Interviewer: The target is the heme utilization protein HutZ from Oceanospirillales, possibly a single domain of it: MTDNHKPKGEELPPSAQFKAFLQTRNSLMLATLDSDGMPLASYAPCYCDQESFFVFLSELAPHTAPLLKGGALSILLIEDEAQCNNPFRRVRLSCQARVQPIVRESEHWAPLIAQLQQRLGKTVQLLKQLGDFHLFRITPTHGTFVSGFGHAYRVQGLDSQSLEAISGR

The starting design is a 78-residue minibinder: MDILELVRRQLAGEDELREELKAALQEYARENPSEDATVALGDAMVGVLKEAKAQGVDPARVTSVKNHALYDSGFLPV

Modelled complex:
């Protein structure tokens, strides 16, 4: 092993950067439409598997009604502002996505709630007792990943092997 | 007054206590910022609400007290 290998600023492959970014995200921003067709920005804590994000939302939150209807929405995941010294280079993923409710009667509900509790903490234990909280699967279709090294990539779903560099020319 | 007792009295119809309950919940959260403390009190309040429902308290009143204690107070963010 030689000393000429320095990890300072070395770039992981884009697929590894994408996976590492997703593994550190505990929340996402939602872009939905309200009943008047006006944009609605909001956020939710989330759990991420290999294909989808899962959120657990109160009926009282304005973003829940659009999600109960299902269909298309947009999401944004972005690195913490405190962890970034240049706001124009914040690591982020912006995707079009589809949402579907997961009803409490589904065999998938309890295991997914357990994953949310493990990821997000004991508050989920309290929330799952409240019948006015709804579980949603949010499945990205296509998006753009911006790495911390200034590179932008197209991505299909959450497939780290689908990353394609976006050329300025 | 005890937070759980305030919840029980509102379930019994004493709506004049709503601001006292809200203030007590906000003070509890300020003094007990941990997730464990939030879950412990939340579980206890849900238990009182479930018991009231089982004892035949008007469902609309149970929902109103639930929304006030858990959400309008700021105890759980929505």
């Amino acid at each position: 092993m030689t000393d000429n290998h320095k990890p300072k600023g070395e770039e992981l492959p884009p697929s590894a950067q994408f996976k590492a970014f997703l593994q550190t995200r505990n929340s996402l921003m939602l872009a939905t439409l309200d009943s008047d067709g006006m944009p609605l920005a909001s956020y939710a804590p989330c759990y991420c598997d290999q294909e989808s994000f899962f959120v657990f939302l109160s009926e009282l939150a304005p973003h829940t009604a659009p999600l109960l209807k299902g269909g298309a929405l947009s999401i944004l995941l972005i690195e913490d502002e405190a962890q970034c010294n240049n706001p124009f280079r914040r690591v982020r993923l912006s995707c079009q996505a589809r949402v579907q409710p997961i009803v409490r009667e589904s065999e998938h509900w309890a295991p997914l709630i357990a994953q949310l509790q493990q990821r997000l903490g004991k508050t989920v234990q309290l929330l799952k007792q409240l019948g006015d909280f709804h579980l949603f699967r949010i499945t990205p279709t296509h998006g753009t990943f911006v790495s911390g090294f200034g590179h932008a990539y197209r991505v299909q779903g959450l497939d780290s092997q689908s990353l394609e560099a976006i050329s300025g020319r | 007054m005890d937070i759980l007792e305030l919840v029980r009295r509102q379930l019994a119809g004493e709506d004049e206590l709503r601001e006292e309950l809200k203030a007590a919940l906000q003070e509890y959260a300020r003094e007990n910022p941990s997730e464990d403390a939030t879950v412990a009190l939340g579980d206890a309040m849900v238990g009182v609400l479930k018991e009231a429902k089982a004892q035949g308290v008007d469902p609309a009143r149970v929902t109103s007290v639930k929304n006030h204690a858990l959400y309008d107070s700021g105890f759980l963010p929505v």

Where do they meet?

Designer: The site is a helical stretch of the target, including K122, T123, L126, Q129 and L130, together with nearby S58, L60, D132 and F133. The binder covers it with helices 3 and 4 and its tail loop. Every structure and every change in binding here is a prediction, not a measurement.

Interviewer: Take L to Q at position 70 with V to L at position 78. The binder's L70 rests on the target's L130, and V78 on L60.

Designer: The mutant falls far behind the start in the prediction, with no reliable pose. A polar amide may suit L130 poorly, but either substitution could be responsible.

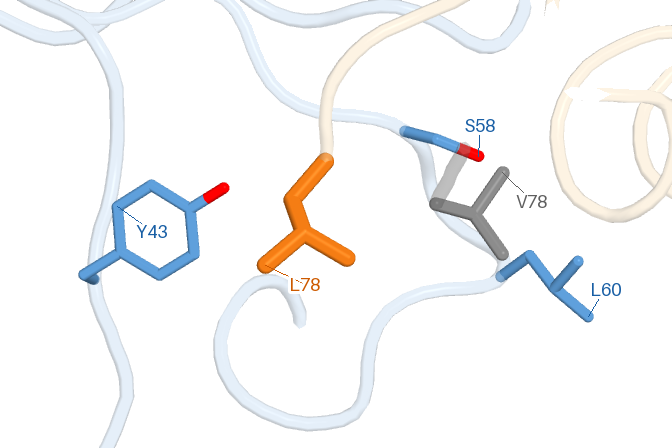
V to L at position 78 near the target's Y43, S58 and L60, with the old side chain gray, the new one orange and target residues blue. Here and below, any dashes link polar atoms that lie close in one sampled model; some don't hold up in repeat predictions, and the text doesn't count them.

Interviewer: What about L to F at position 70, again replacing the leucine on L130?

Designer: It ranks better and becomes the current lead. F70 reaches the target's L126 as well as L130, and the binder's K66 gains a hydrogen bond to the L130 backbone. The ring probably covers more hydrophobic surface in this design.

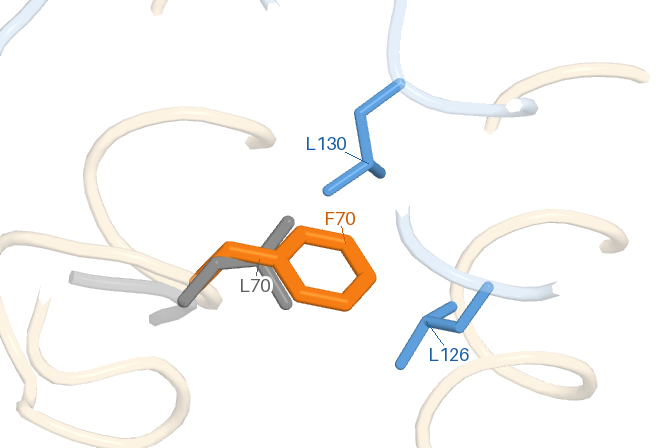
L to F at position 70, with the target's L126 and L130.

Interviewer: Next come D to T at position 36 and G to F at position 42. D36 forms a salt bridge with the target's K122, while G42 grazes L126.

Designer: The predicted effect is strongly negative, and no trustworthy pose emerges. Threonine removes a charge and phenylalanine may crowd L126, though their effects can't be separated here.

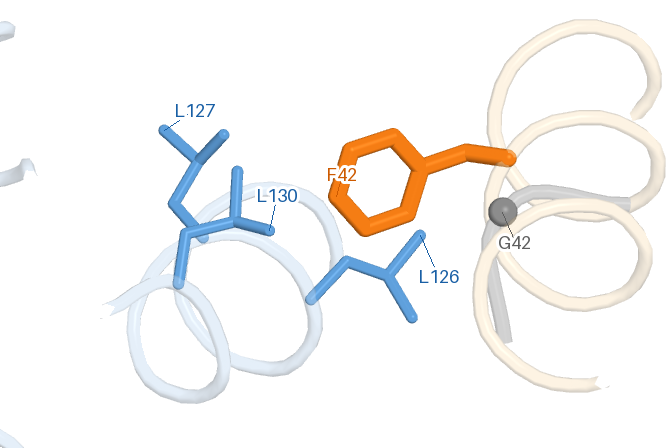
G to F at position 42, with the target's L126, L127 and L130.

Interviewer: And D to M at position 43 with P to Q at position 77? D43 hydrogen-bonds to the target's Q125 and Q129; P77 has no lasting contact.

Designer: The modelled interaction gets stronger, so both join F70 in the current lead. M43 lies against L126 and Q129, and the binder's K50 now hydrogen-bonds to Q129. Q77 stays off the target. Nonpolar packing by methionine is a plausible reason, but this pair doesn't isolate it.

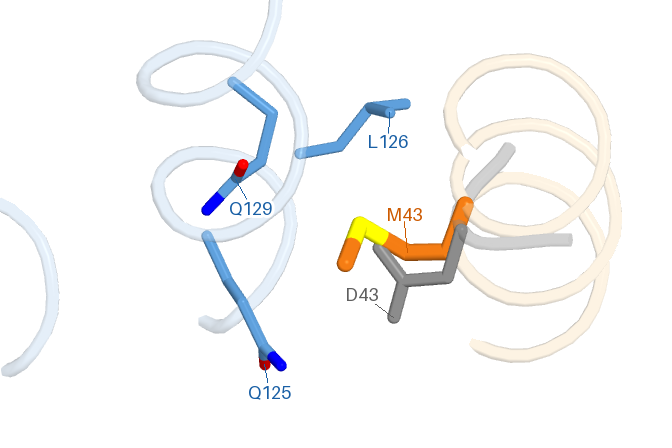
D to M at position 43, with the target's Q125, L126 and Q129.

Interviewer: Consider D to W at position 36, where the aspartate leans on the target's K122 and pairs with its charge.

Designer: That ranks worse. W36 holds no steady contact, so the bulkier side chain apparently offers nothing to replace the salt bridge.

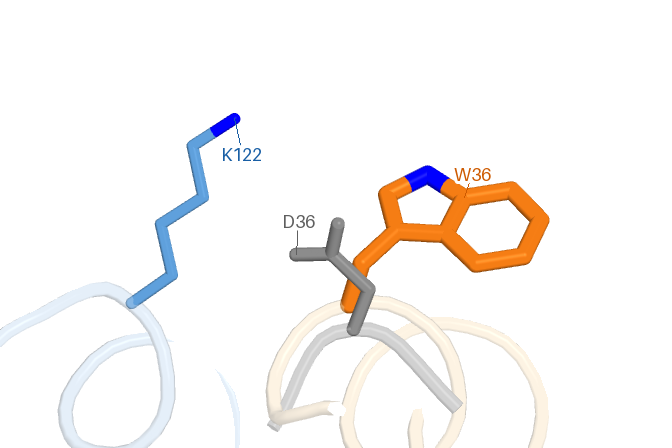
D to W at position 36, with the target's K122.

Interviewer: How about V to E at position 39 with M to Q at position 43? V39 touches the target's K122, and M43 touches L126 and Q129.

Designer: Together they are predicted to impair binding severely. E39 still meets K122, but without a salt bridge, and D36 stops packing there. Q43 hydrogen-bonds to Q129 and leaves L126. Both make a nonpolar face more polar, which may be the cost.

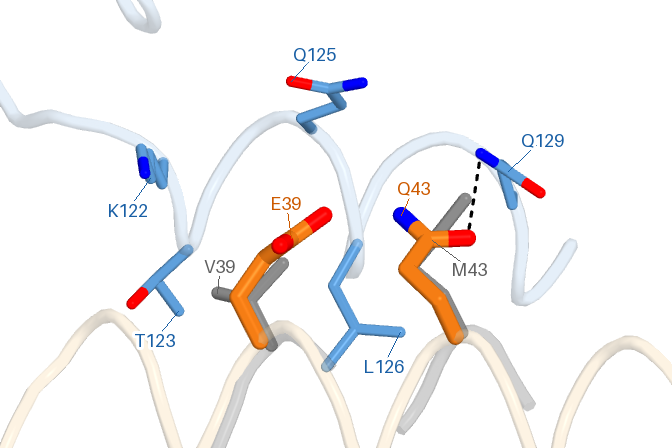
V to E at position 39 and M to Q at position 43, with the target's K122, T123, Q125, L126 and Q129.

Interviewer: What does F to I at position 70 do to the ring's hold on L126 and L130?

Designer: The prediction is about level, and F70 stays. I70 touches only L130, so reaching L126 from here seems dispensable in the current lead.

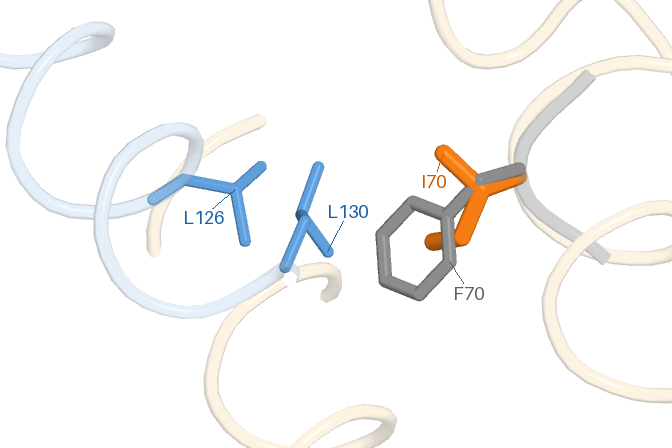
F to I at position 70, with the target's L126 and L130.

Interviewer: Now E to D at position 35 with F to V at position 70. E35 packs against the target's K122 and hydrogen-bonds to the K122 and T123 backbone and to T123's side chain. F70 spans L126 and L130.

Designer: This mutant comes out behind in the prediction. D35 has no stable contact, and V70 keeps just L130. Aspartate retains the charge but is probably too short for those hydrogen bonds; the smaller valine may contribute too.

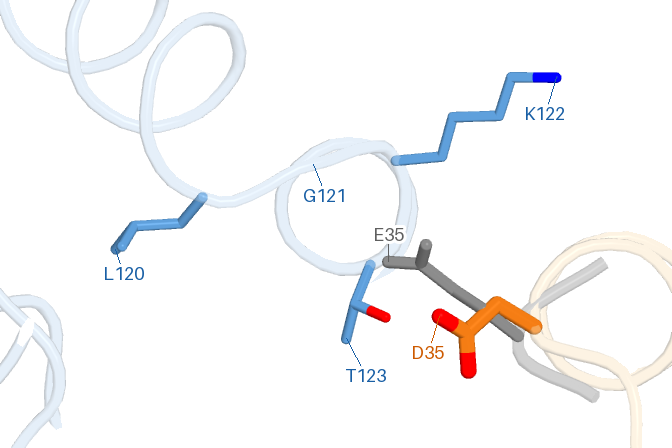
E to D at position 35, with the target's L120, G121, K122 and T123.

Interviewer: Suppose the ring on L126 and L130 reverts, with F to L at position 70.

Designer: It ranks about the same, so the current lead stands. L70 touches only L130, the binder's V46 leaves Q129, and K66 loses its backbone hydrogen bond. Phenylalanine's earlier advantage doesn't recur, perhaps because M43 now also covers L126.

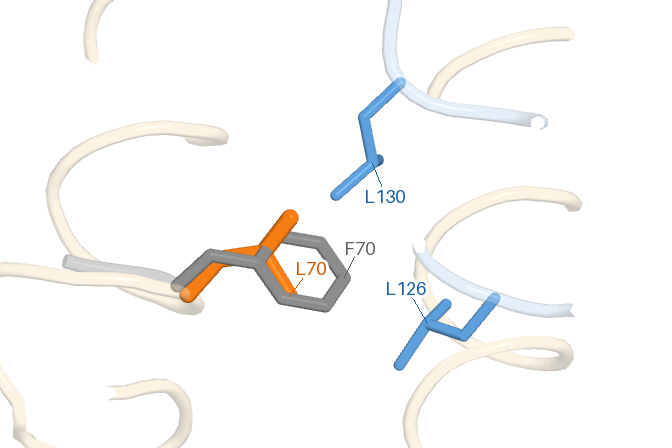
F to L at position 70, with the target's L126 and L130.

Interviewer: Then there is N to W at position 67 with Y to Q at position 71. N67 contacts the target's L60. Y71 sits against L60, D132 and F133 and hydrogen-bonds to D132.

Designer: The mutant ranks far worse, and its placement is uncertain. Tryptophan might not fit, or the tyrosine ring might be missed, or both.

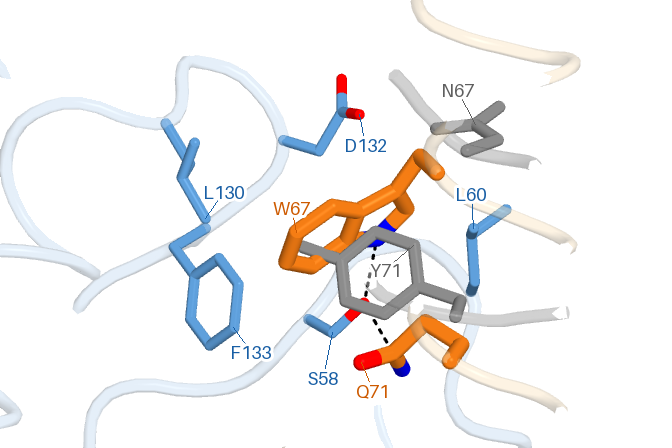
N to W at position 67 and Y to Q at position 71, with the target's S58, L60, L130, D132 and F133.

Interviewer: What about V to L at position 78 alone? In the current lead, V78 rests on the target's S58.

Designer: It is predicted to improve binding, and L78 is carried forward. The longer side chain reaches L60, probably a better hydrophobic partner than serine. That casts suspicion on Q70 in the first mutant, although the background differs.

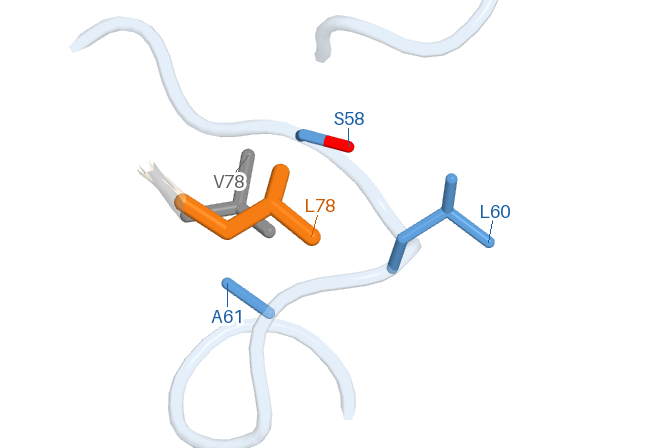
V to L at position 78, with the target's S58, L60 and A61.

Interviewer: Nearby is L to E at position 76, replacing a leucine that lies on the target's L126.

Designer: The modelled interaction gets much weaker. E76 finds no steady partner, and L78 comes off L60. A carboxylate likely suits this greasy patch poorly.

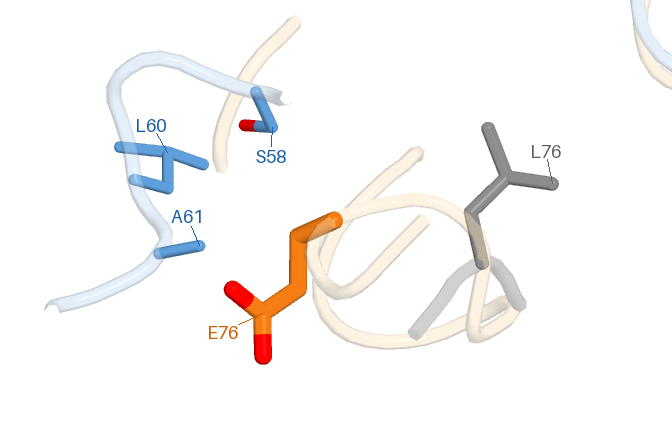
L to E at position 76, with the old binder superimposed on the new pose and the target's S58, L60 and A61.

Interviewer: And L to A at position 76, on that same L126 contact?

Designer: Here too the predicted effect is strongly negative. A76 makes no lasting contact and L78 again leaves L60, although Y71 picks up F133. So unwanted charge can't be the whole story: leucine's bulk seems to hold the tail in place.

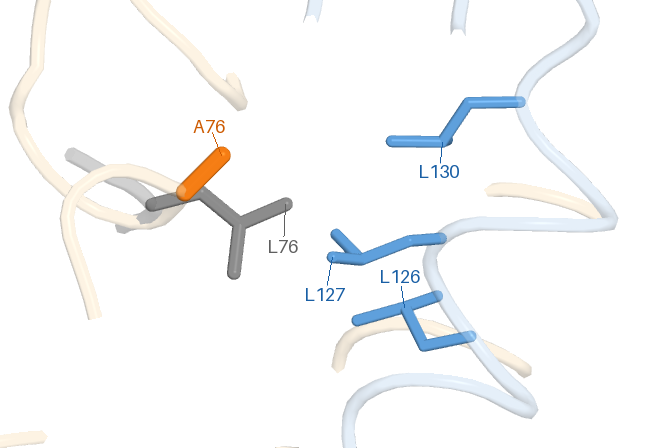
L to A at position 76, with the target's L126, L127 and L130.

Interviewer: How does N to D at position 67 fare? The asparagine now only brushes the target's L60.

Designer: It lands far behind in the prediction. D67 sits close to the target's D132, and the like charges probably repel. Y71 gains F133, but K66 loses its bond to the L130 backbone and L78 loses L60.

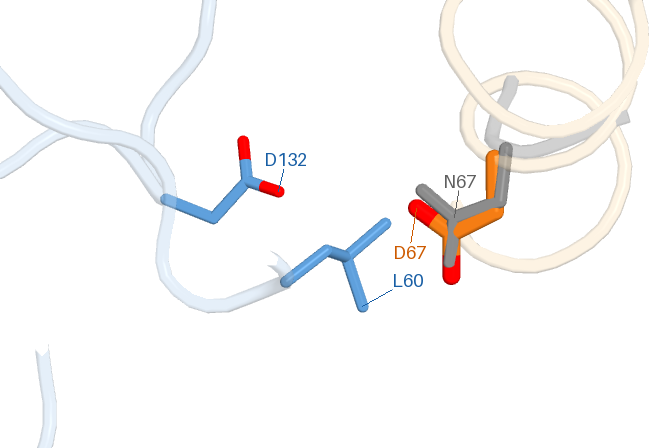
N to D at position 67, with the target's L60 and D132.

Interviewer: In helix 1, take Q to L at position 10, which has no regular contact with the target.

Designer: The predicted effect is neutral, and Q10 stays. L10 is likewise off the interface. The binder's L76 adds a contact with L127, to no evident benefit.

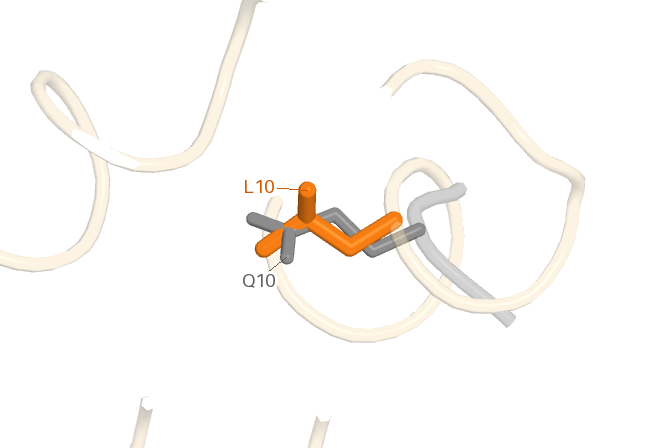
Q to L at position 10, with no target residue near enough to draw.

Interviewer: What of M to S at position 43, where methionine covers the target's L126 and Q129?

Designer: The modelled interaction weakens. S43 hydrogen-bonds to Q129, K50 loses its own bond there, and L76 gains L127. Like aspartate and glutamine, serine offers hydrogen bonding without covering L126, which suggests packing matters more here.

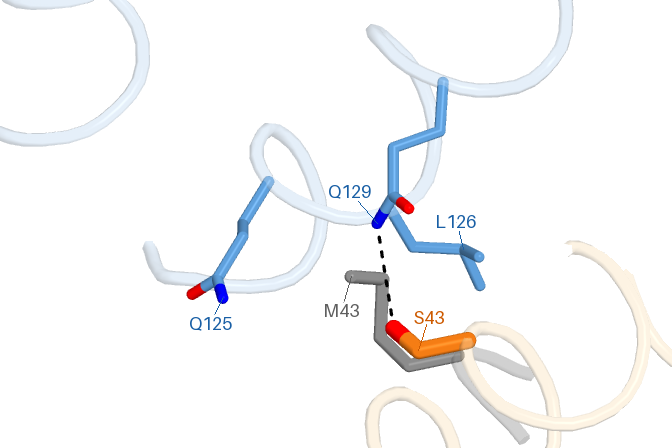
M to S at position 43, with the target's Q125, L126 and Q129.

Interviewer: And G to M at position 42, the glycine that skims L126?

Designer: It is predicted to impair binding greatly, leaving no dependable pose. Together with the phenylalanine mutant, this suggests there is no room for a large side chain.

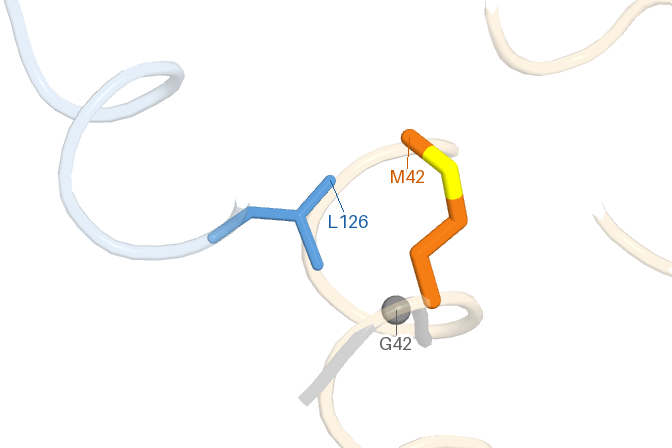
G to M at position 42, with the target's L126.

Interviewer: Consider K to R at position 66 with Y to S at position 71. K66 bonds to the target's L130 backbone and forms a salt bridge with D132. Y71 packs against L60 and D132, hydrogen-bonding to the latter.

Designer: The pair ranks worse. R66 keeps the salt bridge and lies against D132 but lacks the backbone bond, while S71 hardly reaches L60. N67 settles onto L60, and L78 shifts from it to S58 and F133. Losing the ring may be the larger cost, but neither substitution is isolated.

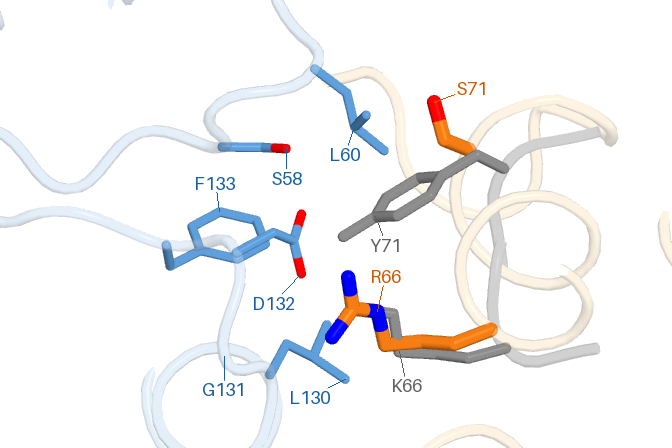
K to R at position 66 and Y to S at position 71, with the target's S58, L60, L130, G131, D132 and F133.

Interviewer: Which design is best overall?

Designer: The one carrying M43, F70, Q77 and L78. It ranks far better than the start, with a confidently predicted interface: MDILELVRRQLAGEDELREELKAALQEYARENPSEDATVALGMAMVGVLKEAKAQGVDPARVTSVKNHAFYDSGFLQL

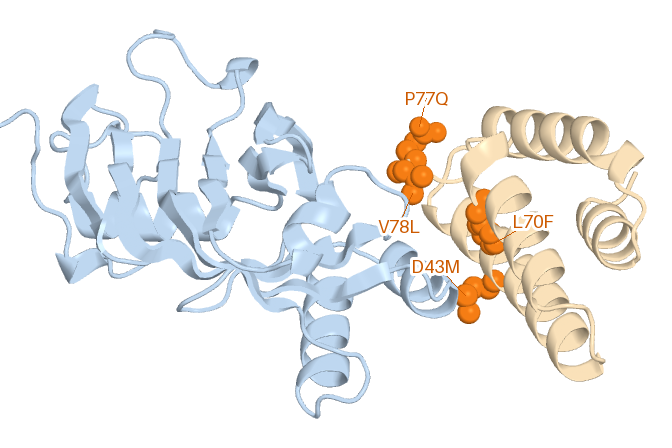
The whole final complex, target pale blue and binder pale orange, with side chains that differ from the start as orange spheres.

Interviewer: So what does this target want from a binder?

Designer: The predictions favor hydrophobic cover for the target's L126, L130 and L60: methionine at binder position 43, leucines at 76 and 78, and F, I or L at 70. Around that core they favor D36 paired with K122 and, less certainly, E35 reaching the K122 and T123 backbone, a nonpolar V39, and K66 and Y71 meeting D132. V46 and K50 contact Q129, though neither is tested directly. They disfavor bulk at 42, negative charge at 67, polar side chains at 43, and small or acidic ones at 76.